# Shaping a nanobody against an HPt domain-containing protein

The target, an HPt domain-containing protein from a Gammaproteobacteria bacterium: MGDQSESVAAQMAALREKYAKKLRGRVEEIQSHWETLQADWQPNLVEELHREAHTIAGTGLTFGFKQLGETARQLEHAIQPLSQSEQPPNEAQSQQIVTLISELQQAVEQSDE

The starting binder, a nanobody of 121 residues: QVQLQESGGGLEQPGGSLRLSCATSGVTSGILLLGWYRQAPGKQRELVATFIYEDVIMYADFVEGRFTISRDNAKNTVYLQMNGLRPEDTAVYYCHALVYDPRTGEQYHYWGQGTQVTVSS

Predicted structure:
Amino acid sequence: MGDQSESVAAQMAALREKYAKKLRGRVEEIQSHWETLQADWQPNLVEELHREAHTIAGTGLTFGFKQLGETARQLEHAIQPLSQSEQPPNEAQSQQIVTLISELQQAVEQSDE
Amino acid sequence: QVQLQESGGGLEQPGGSLRLSCATSGVTSGILLLGWYRQAPGKQRELVATFIYEDVIMYADFVEGRFTISRDNAKNTVYLQMNGLRPEDTAVYYCHALVYDPRTGEQYHYWGQGTQVTVSS
Repeated sequence: MGDQSESVAAQMAALREKYAKKLRGRVEEIQSHWETLQADWQPNLVEELHREAHTIAGTGLTFGFKQLGETARQLEHAIQPLSQSEQPPNEAQSQQIVTLISELQQAVEQSDE
Repeated sequence: QVQLQESGGGLEQPGGSLRLSCATSGVTSGILLLGWYRQAPGKQRELVATFIYEDVIMYADFVEGRFTISRDNAKNTVYLQMNGLRPEDTAVYYCHALVYDPRTGEQYHYWGQGTQVTVSS
């Protein structure tokens, strides 16, 4: 009983570590999709970008990466109006998204340590 | 109240296949992990495969591509397709969920009662 709790905790820590190794790639994918959208606005890719932010927010909560999760939630909220519209972002929306992606990249570097 | 019910275990020969199912109920929000652990006699419970949040999947290294986790959200069911079974896969397989409760801010582990998988020669 106590042994199983400690074993599950160790398995959770290992899962967290394995997941953390993939975070940089996930944020790089977000940056890449955003760059593609800036060059050629595509509603299906906006939906994918929204899903990517949503996923990082939820998985950040799961593993206690609080700054990463909070920043990803803000990014998700910034993208949500764009996924519900066929219109590209205005300048303010674009600048907000760029800033949030930069903050995600910084949060990933802090999680590496 | 969260409940997990496994099925699909049984006896197989090496190289055989089984599909495990886990019906979930009582989950209204906040599933953070949903997947499978296993426990062989005298060993500690170990992760086999899990969904992390909605769509991220991770497998233990010993799976080596032989098992596939999937889910059907309309049926509230998660599956483990087990191919290329080996005697060392013999264990009780447990469905596992980690669920976040926004009222308390805490995460809670839930387990099924387990289903036996036995692989003999």

The site lies on the target's helices. One stretch runs from Gln4 to Arg26 and includes the hydrophobic Met12 and Leu15 and the basic Lys18 and Lys22. Another runs from His54 to Phe63. The nanobody meets them with its framework and its three binding loops, CDR1, CDR2 and CDR3. Residues are numbered sequentially along each chain, without an antibody numbering scheme.

Nothing here is measured: the structures are predicted, and each outcome comes from comparing computed interfaces. Every design makes its changes to the reference, the best binder so far, which at first is the starting sequence.

## CDR2 and the flanking loops

What happens when Y53L and M58L put two leucines into CDR2? The binder's Tyr53 rests against the target's His54 and Gly58, while its Met58 lies along Leu15, Lys18, Tyr19 and Lys22. This design ranks far worse than the start. It has no reliable predicted pose, so neither leucine's contacts can be described. Losing a broad ring or a flexible, unbranched chain could each be responsible.

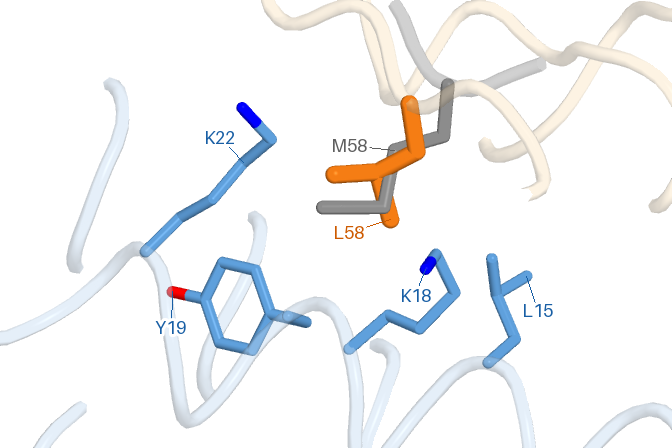
M58L beside the target's Leu15, Lys18, Tyr19 and Lys22, with the old side chain in gray, the new one in orange and target residues in blue. Only one of the repeated predictions is pictured each time, with dashes for its possible hydrogen bonds; the description keeps to bonds found in a majority of the models.

How does the binder fare with the charges brought by M58E and Q107R? Met58 lies beside the target's two lysines, and Gln107 in CDR3 hydrogen-bonds to the backbone of the target's Leu61. Predicted affinity is higher, and this design becomes the reference. Glu58 keeps contact with Leu15 and forms a salt bridge with Lys22, while Arg107 hydrogen-bonds to the backbone of Thr62. Glutamate plausibly suits this spot because its carbon stem can lie on leucine while its charged tip meets lysine, though either change could supply the gain.

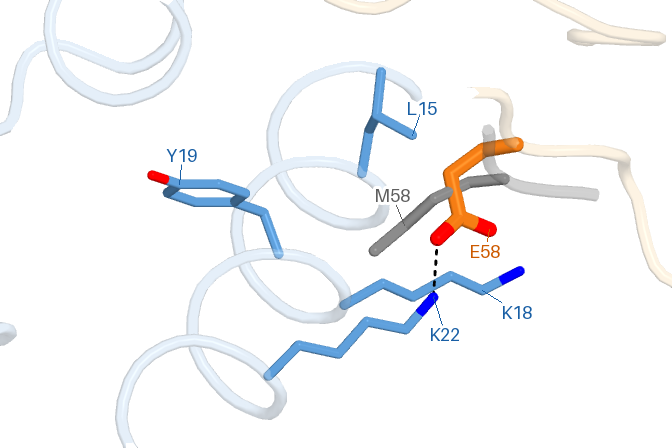
M58E with the target's Leu15, Lys18, Tyr19 and Lys22.

What do the glutamines of L32Q and E54Q do? Leu32 in CDR1 touches the target's Leu61 and Thr62, and Glu54 in CDR2 both leans on and hydrogen-bonds to the target's His54. The ranking is about the same, and the reference stays. Gln32 still touches Thr62, and Gln54 keeps the hydrogen bond, amid small contact shifts elsewhere. Unless the effects cancel, position 32 tolerates a polar residue and position 54 can do without its charge.

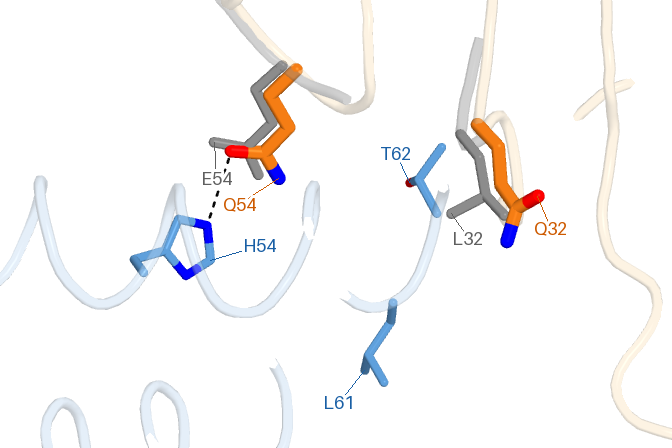
L32Q and E54Q with the target's His54, Leu61 and Thr62.

Where do L33P and Y53E lead? Leu33 in CDR1 spans the target's Met12, Leu15 and Thr62, and Tyr53 lies over His54 and Gly58. The modelled interaction gets weaker. The binder shifts: Pro33 now meets Thr62 and Phe63, while Glu53 touches Tyr19 and makes a salt bridge with Arg26. Leu32 comes away from the target. The new charge pair apparently does not repay the packing given up.

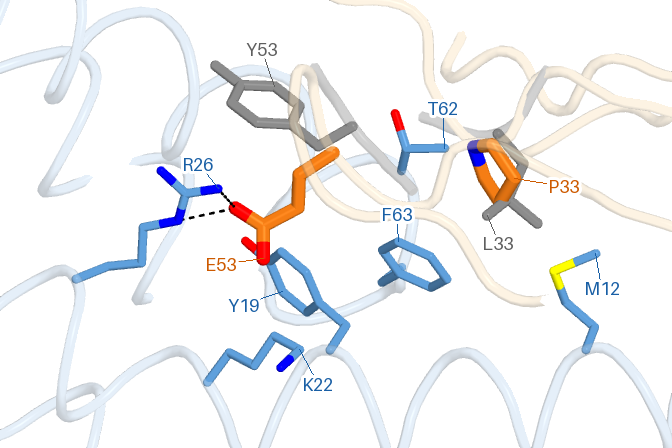
Y53E and L33P, with the old binder laid onto the new pose, near the target's Met12, Tyr19, Lys22, Arg26, Thr62 and Phe63.

What follows from I52M together with H109N? Ile52 in CDR2 nestles among the target's Leu15, Thr59, Thr62 and Phe63, and His109 in CDR3 touches Met12. The design underperforms in silico by a wide margin. Met52 retains Leu15 and Phe63 but loses the threonines, and Asn109 finds no lasting partner. Isoleucine's branched shape may fill this space better, although the loss at Met12 could also matter.

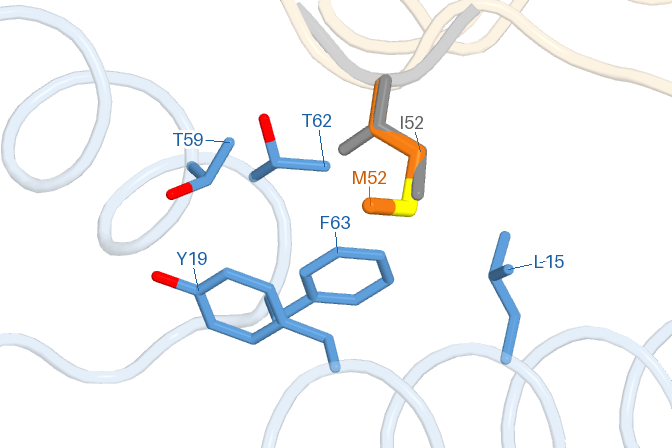
I52M among the target's Leu15, Tyr19, Thr59, Thr62 and Phe63.

## CDR3 at the rim

What about Y100R and Y108H, both in CDR3? Neither tyrosine holds a steady contact with the target in the reference. This design ranks higher and becomes the reference, carrying both changes forward alongside Glu58 and Arg107. Arg100 only grazes the target's Leu61, His108 makes no consistent contact, and the binder's Leu32 loses Leu61. The contacts do not explain the gain.

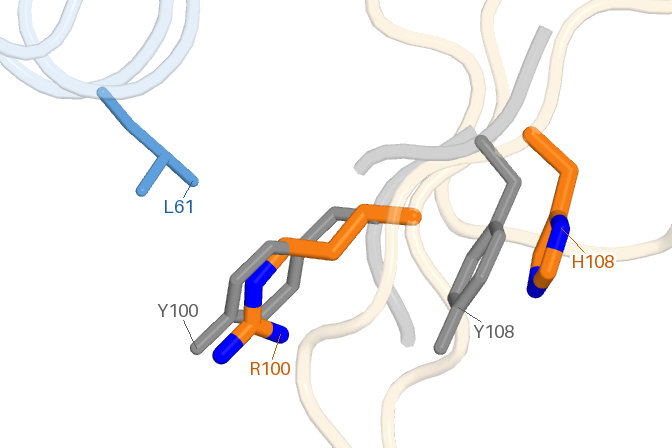
Y100R and Y108H near the target's Leu61.

## The face from His54 to Phe63

How do Y53H and R107K compare, one keeping a ring and the other a positive charge? In this reference, Tyr53 covers the target's His54, Gly58 and Thr59, and Arg107 hydrogen-bonds to the backbones of Leu61 and Thr62. Predicted affinity is lower. His53 no longer reaches His54, and Lys107 bonds only to Thr62. The smaller ring covers less of the helix, and lysine lacks arginine's broad fan of hydrogen-bond donors, so both may contribute.

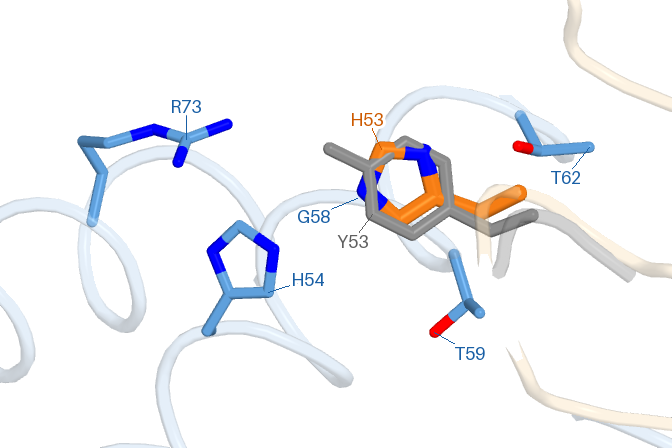
Y53H with the target's His54, Gly58, Thr59, Thr62 and Arg73.

What is the effect of Y53M with Y59F? Besides the ring at 53, this alters the binder's Tyr59, whose backbone hydrogen-bonds to the target's Lys18. The design ranks far lower. Phe59 preserves that bond, as expected for a main-chain contact. Met53 keeps Gly58 and Thr59 but misses His54, and the binder's Glu54 stops packing against that histidine too. Suspicion falls on position 53: glycine leaves an open patch of helix that a flat ring can cover well.

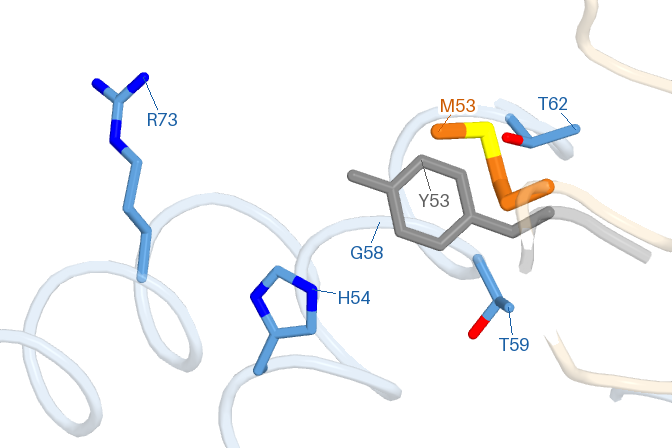
Y53M with the target's His54, Gly58, Thr59, Thr62 and Arg73.

What comes of the smaller side chains in I52V and L98T? Ile52 reaches from the target's Leu15 to Thr59, Thr62 and Phe63, whereas Leu98 in CDR3 just brushes Met12. The modelled interaction weakens. Val52 keeps the threonines and Phe63 but falls short of Leu15, and Thr98 has no stable contact. The binder's Leu33 and Thr50 also lose Leu15, although Leu47 picks it up. The hydrophobic cluster there seems to loosen.

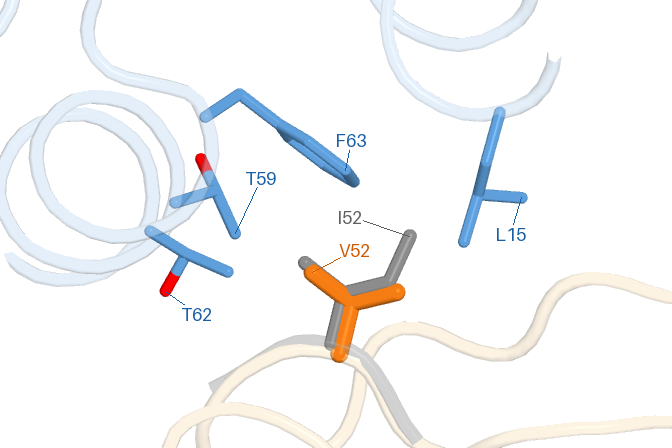
I52V with the target's Leu15, Thr59, Thr62 and Phe63.

How does Y53H behave when paired with H108Y, which restores a starting residue? Tyr53 spans the target's His54, Gly58 and Thr59, while His108 has no regular partner. The design ranks worse. His53 touches only Gly58, and Tyr108 stays clear of the target. Histidine at 53 has now accompanied a decline in two pairings, suggesting it is too small, though the reversal at 108 may add to this one.

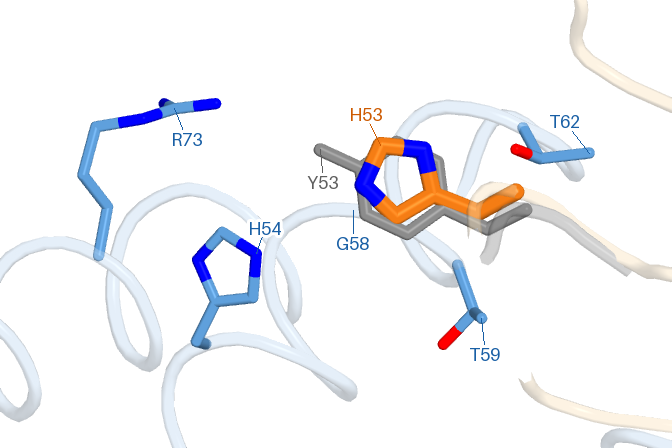
Y53H with the target's His54, Gly58, Thr59, Thr62 and Arg73.

Which way do E54L and R107K move the prediction? Glu54 hydrogen-bonds to the target's His54, and Arg107 to the backbones of Leu61 and Thr62. This design underperforms the reference in silico. Lys107 keeps both backbone partners this time, and Arg100 settles against Leu61, but Leu54 scarcely meets the histidine. Leucine's side chain cannot hydrogen-bond, which makes position 54 the likelier cause.

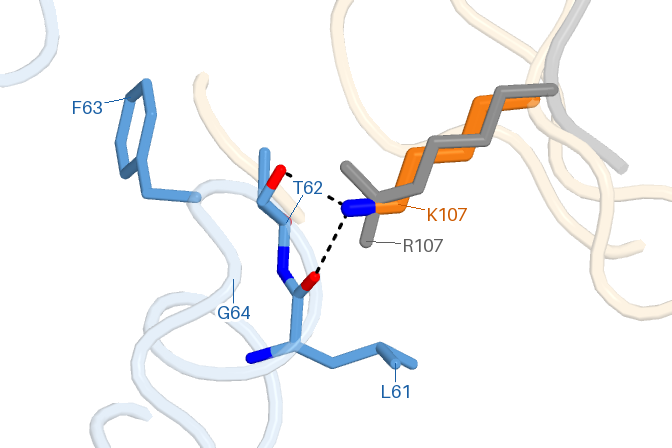
R107K with the target's Leu61, Thr62, Phe63 and Gly64.

What happens with glutamine at two other sites, through Y53Q and R107Q? Tyr53 provides packing from the target's His54 to Thr59, and Arg107 the backbone bonds at Leu61 and Thr62. Predicted affinity is much lower. Gln53 touches Gly58 and Thr59 and gains hydrogen bonds to the Gly58 backbone and to Thr62, yet loses His54, as does the packing of the binder's Glu54. Gln107 only skims Thr62. The new bonds seem unable to make up for the ring and the arginine together.

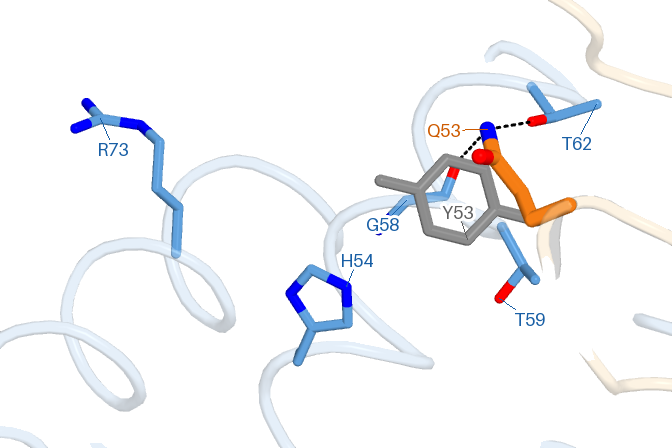
Y53Q with the target's His54, Gly58, Thr59, Thr62 and Arg73.

## Around Leu15 and its neighbours

What do E54D and E58I make of the two CDR2 glutamates? Glu54 bonds to the target's His54, while Glu58 lies on Leu15 and Lys18 and pairs with Lys22. The modelled interaction gets much weaker. Asp54 has no steady contact, probably because it is one carbon shorter, so charge alone appears insufficient. Ile58 touches the same residues as the glutamate but cannot form the salt bridge, and the neighbouring Tyr59 loses its backbone bond to Lys18.

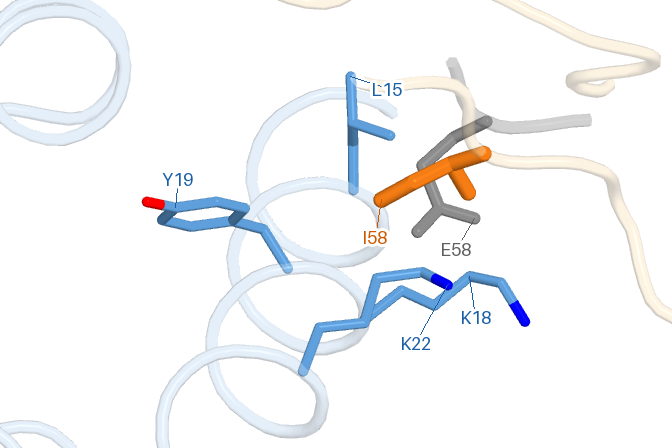
E58I with the target's Leu15, Lys18, Tyr19 and Lys22.

How does the interface respond to L33H with R107Q? Leu33 links the target's Met12, Leu15 and Thr62, and Arg107 holds the backbone at Leu61 and Thr62. The design ranks far worse. His33 retains only Met12, Gln107 hardly reaches Thr62, and the binder's Ile52 loses Leu15 and Thr62. A flat, polar ring probably fits this largely hydrophobic spot poorly, though the missing arginine may share the blame.

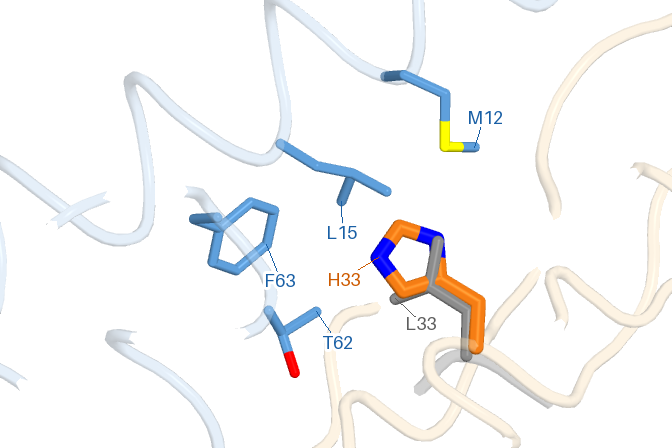
L33H with the target's Met12, Leu15, Thr62 and Phe63.

What if L33V and E54N shorten one hydrophobic and one polar side chain? Leu33 touches the target's Met12, Leu15 and Thr62, and Glu54 bonds to His54. The result falls far below the reference in silico. Val33 keeps only Met12, and Asn54 merely grazes His54 and Thr55. Ile52 also loses Leu15, Thr59 and Thr62. Length seems to matter at both positions, and Leu33 may help seat Ile52.

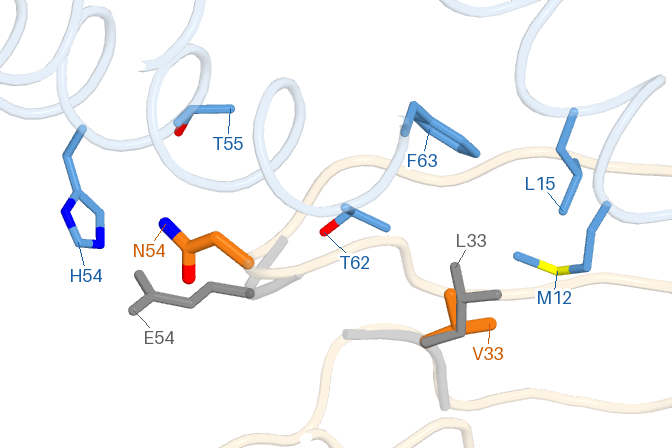
L33V and E54N with the target's Met12, Leu15, His54, Thr55, Thr62 and Phe63.

Where does the design land with E54R and E58M, a charge reversal and a return to the starting residue? Glu54 partners the target's His54, and Glu58 its Lys22. Predicted affinity is lower. Arg54 still touches and hydrogen-bonds to the histidine. Met58 again lies along Leu15, Lys18, Tyr19 and Lys22, without the salt bridge. That points toward the charge at 58 being useful, although a cost from arginine cannot be excluded.

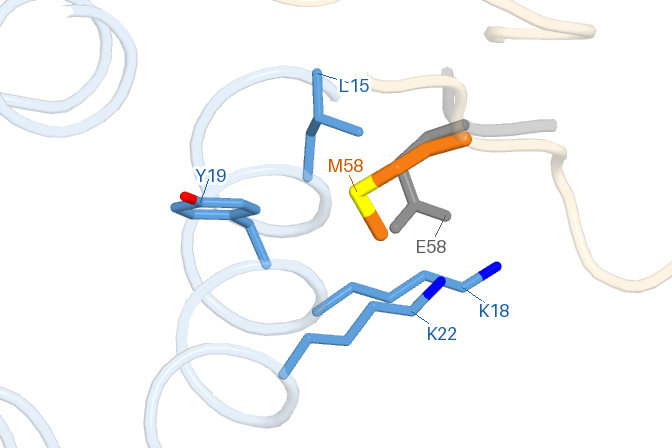
E58M with the target's Leu15, Lys18, Tyr19 and Lys22.

What results when I52S and V56Y move bulk along CDR2? Ile52 sits among the target's Leu15, Thr59, Thr62 and Phe63, and Val56 touches Arg26 and Thr59. The design ranks much lower. Tyr56 extends to Tyr19 and Phe63, and the binder's Asp55 gains a salt bridge with the target's Arg51, but Ser52 makes only a glancing contact with Thr59. Leu33 loses Leu15, and Tyr53 loses His54 and Thr59. The added contacts apparently cannot compensate for a hollowed-out centre.

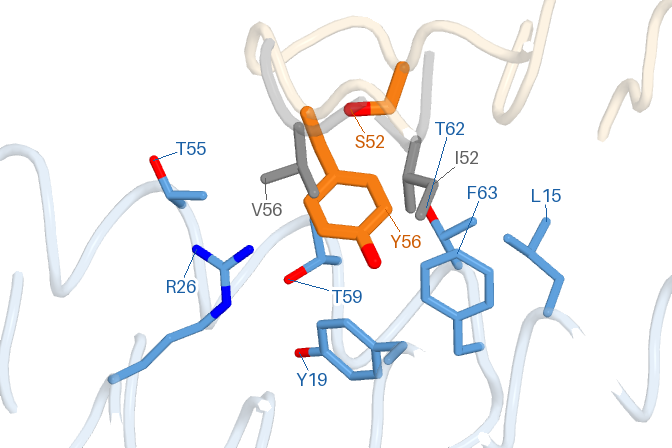
V56Y and I52S with the target's Leu15, Tyr19, Arg26, Thr55, Thr59, Thr62 and Phe63.

## The whole interface

The best design carries M58E, Y100R, Q107R and Y108H. It ranks far better than the start, and its interface is predicted with confidence.

Its sequence: QVQLQESGGGLEQPGGSLRLSCATSGVTSGILLLGWYRQAPGKQRELVATFIYEDVIEYADFVEGRFTISRDNAKNTVYLQMNGLRPEDTAVYYCHALVRDPRTGERHHYWGQGTQVTVSS

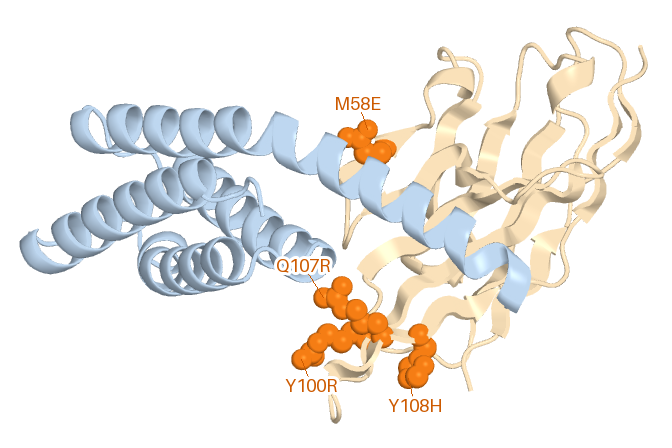
The final complex, with the target in pale blue, the binder in pale orange and the side chains that differ from the start as orange spheres.

Because the changes come in pairs, preferences at single positions remain inferences. The predictions favor a hydrophobic centre, with the binder's Leu33 and Ile52 fitted against the target's Met12, Leu15, Thr62 and Phe63. Beside it they favor tyrosine at 53, covering His54, Gly58 and Thr59. Every design that replaces one of these three binder residues ranks lower.

Around that centre, they favor long polar side chains: glutamate at 58 for the target's Lys22, glutamate or glutamine at 54 for His54, and arginine at 107 for the backbone of Leu61 and Thr62. Arg100 and His108 are favored as a pair, for reasons the contacts leave open. The framework completes the modelled interface, with Tyr37, Gln44, Arg45, Leu47 and Trp111 along the target's Gln4 to Gln11 and Asp61 paired with Lys18, though no design changes these residues.

The predictions argue against shrinking or reshaping the side chains at 33 and 52, giving up the tyrosine at 53, using a short or nonpolar residue at 54, and placing a hydrophobic one at 58. New contacts elsewhere do not appear to be worth disturbing the central packing.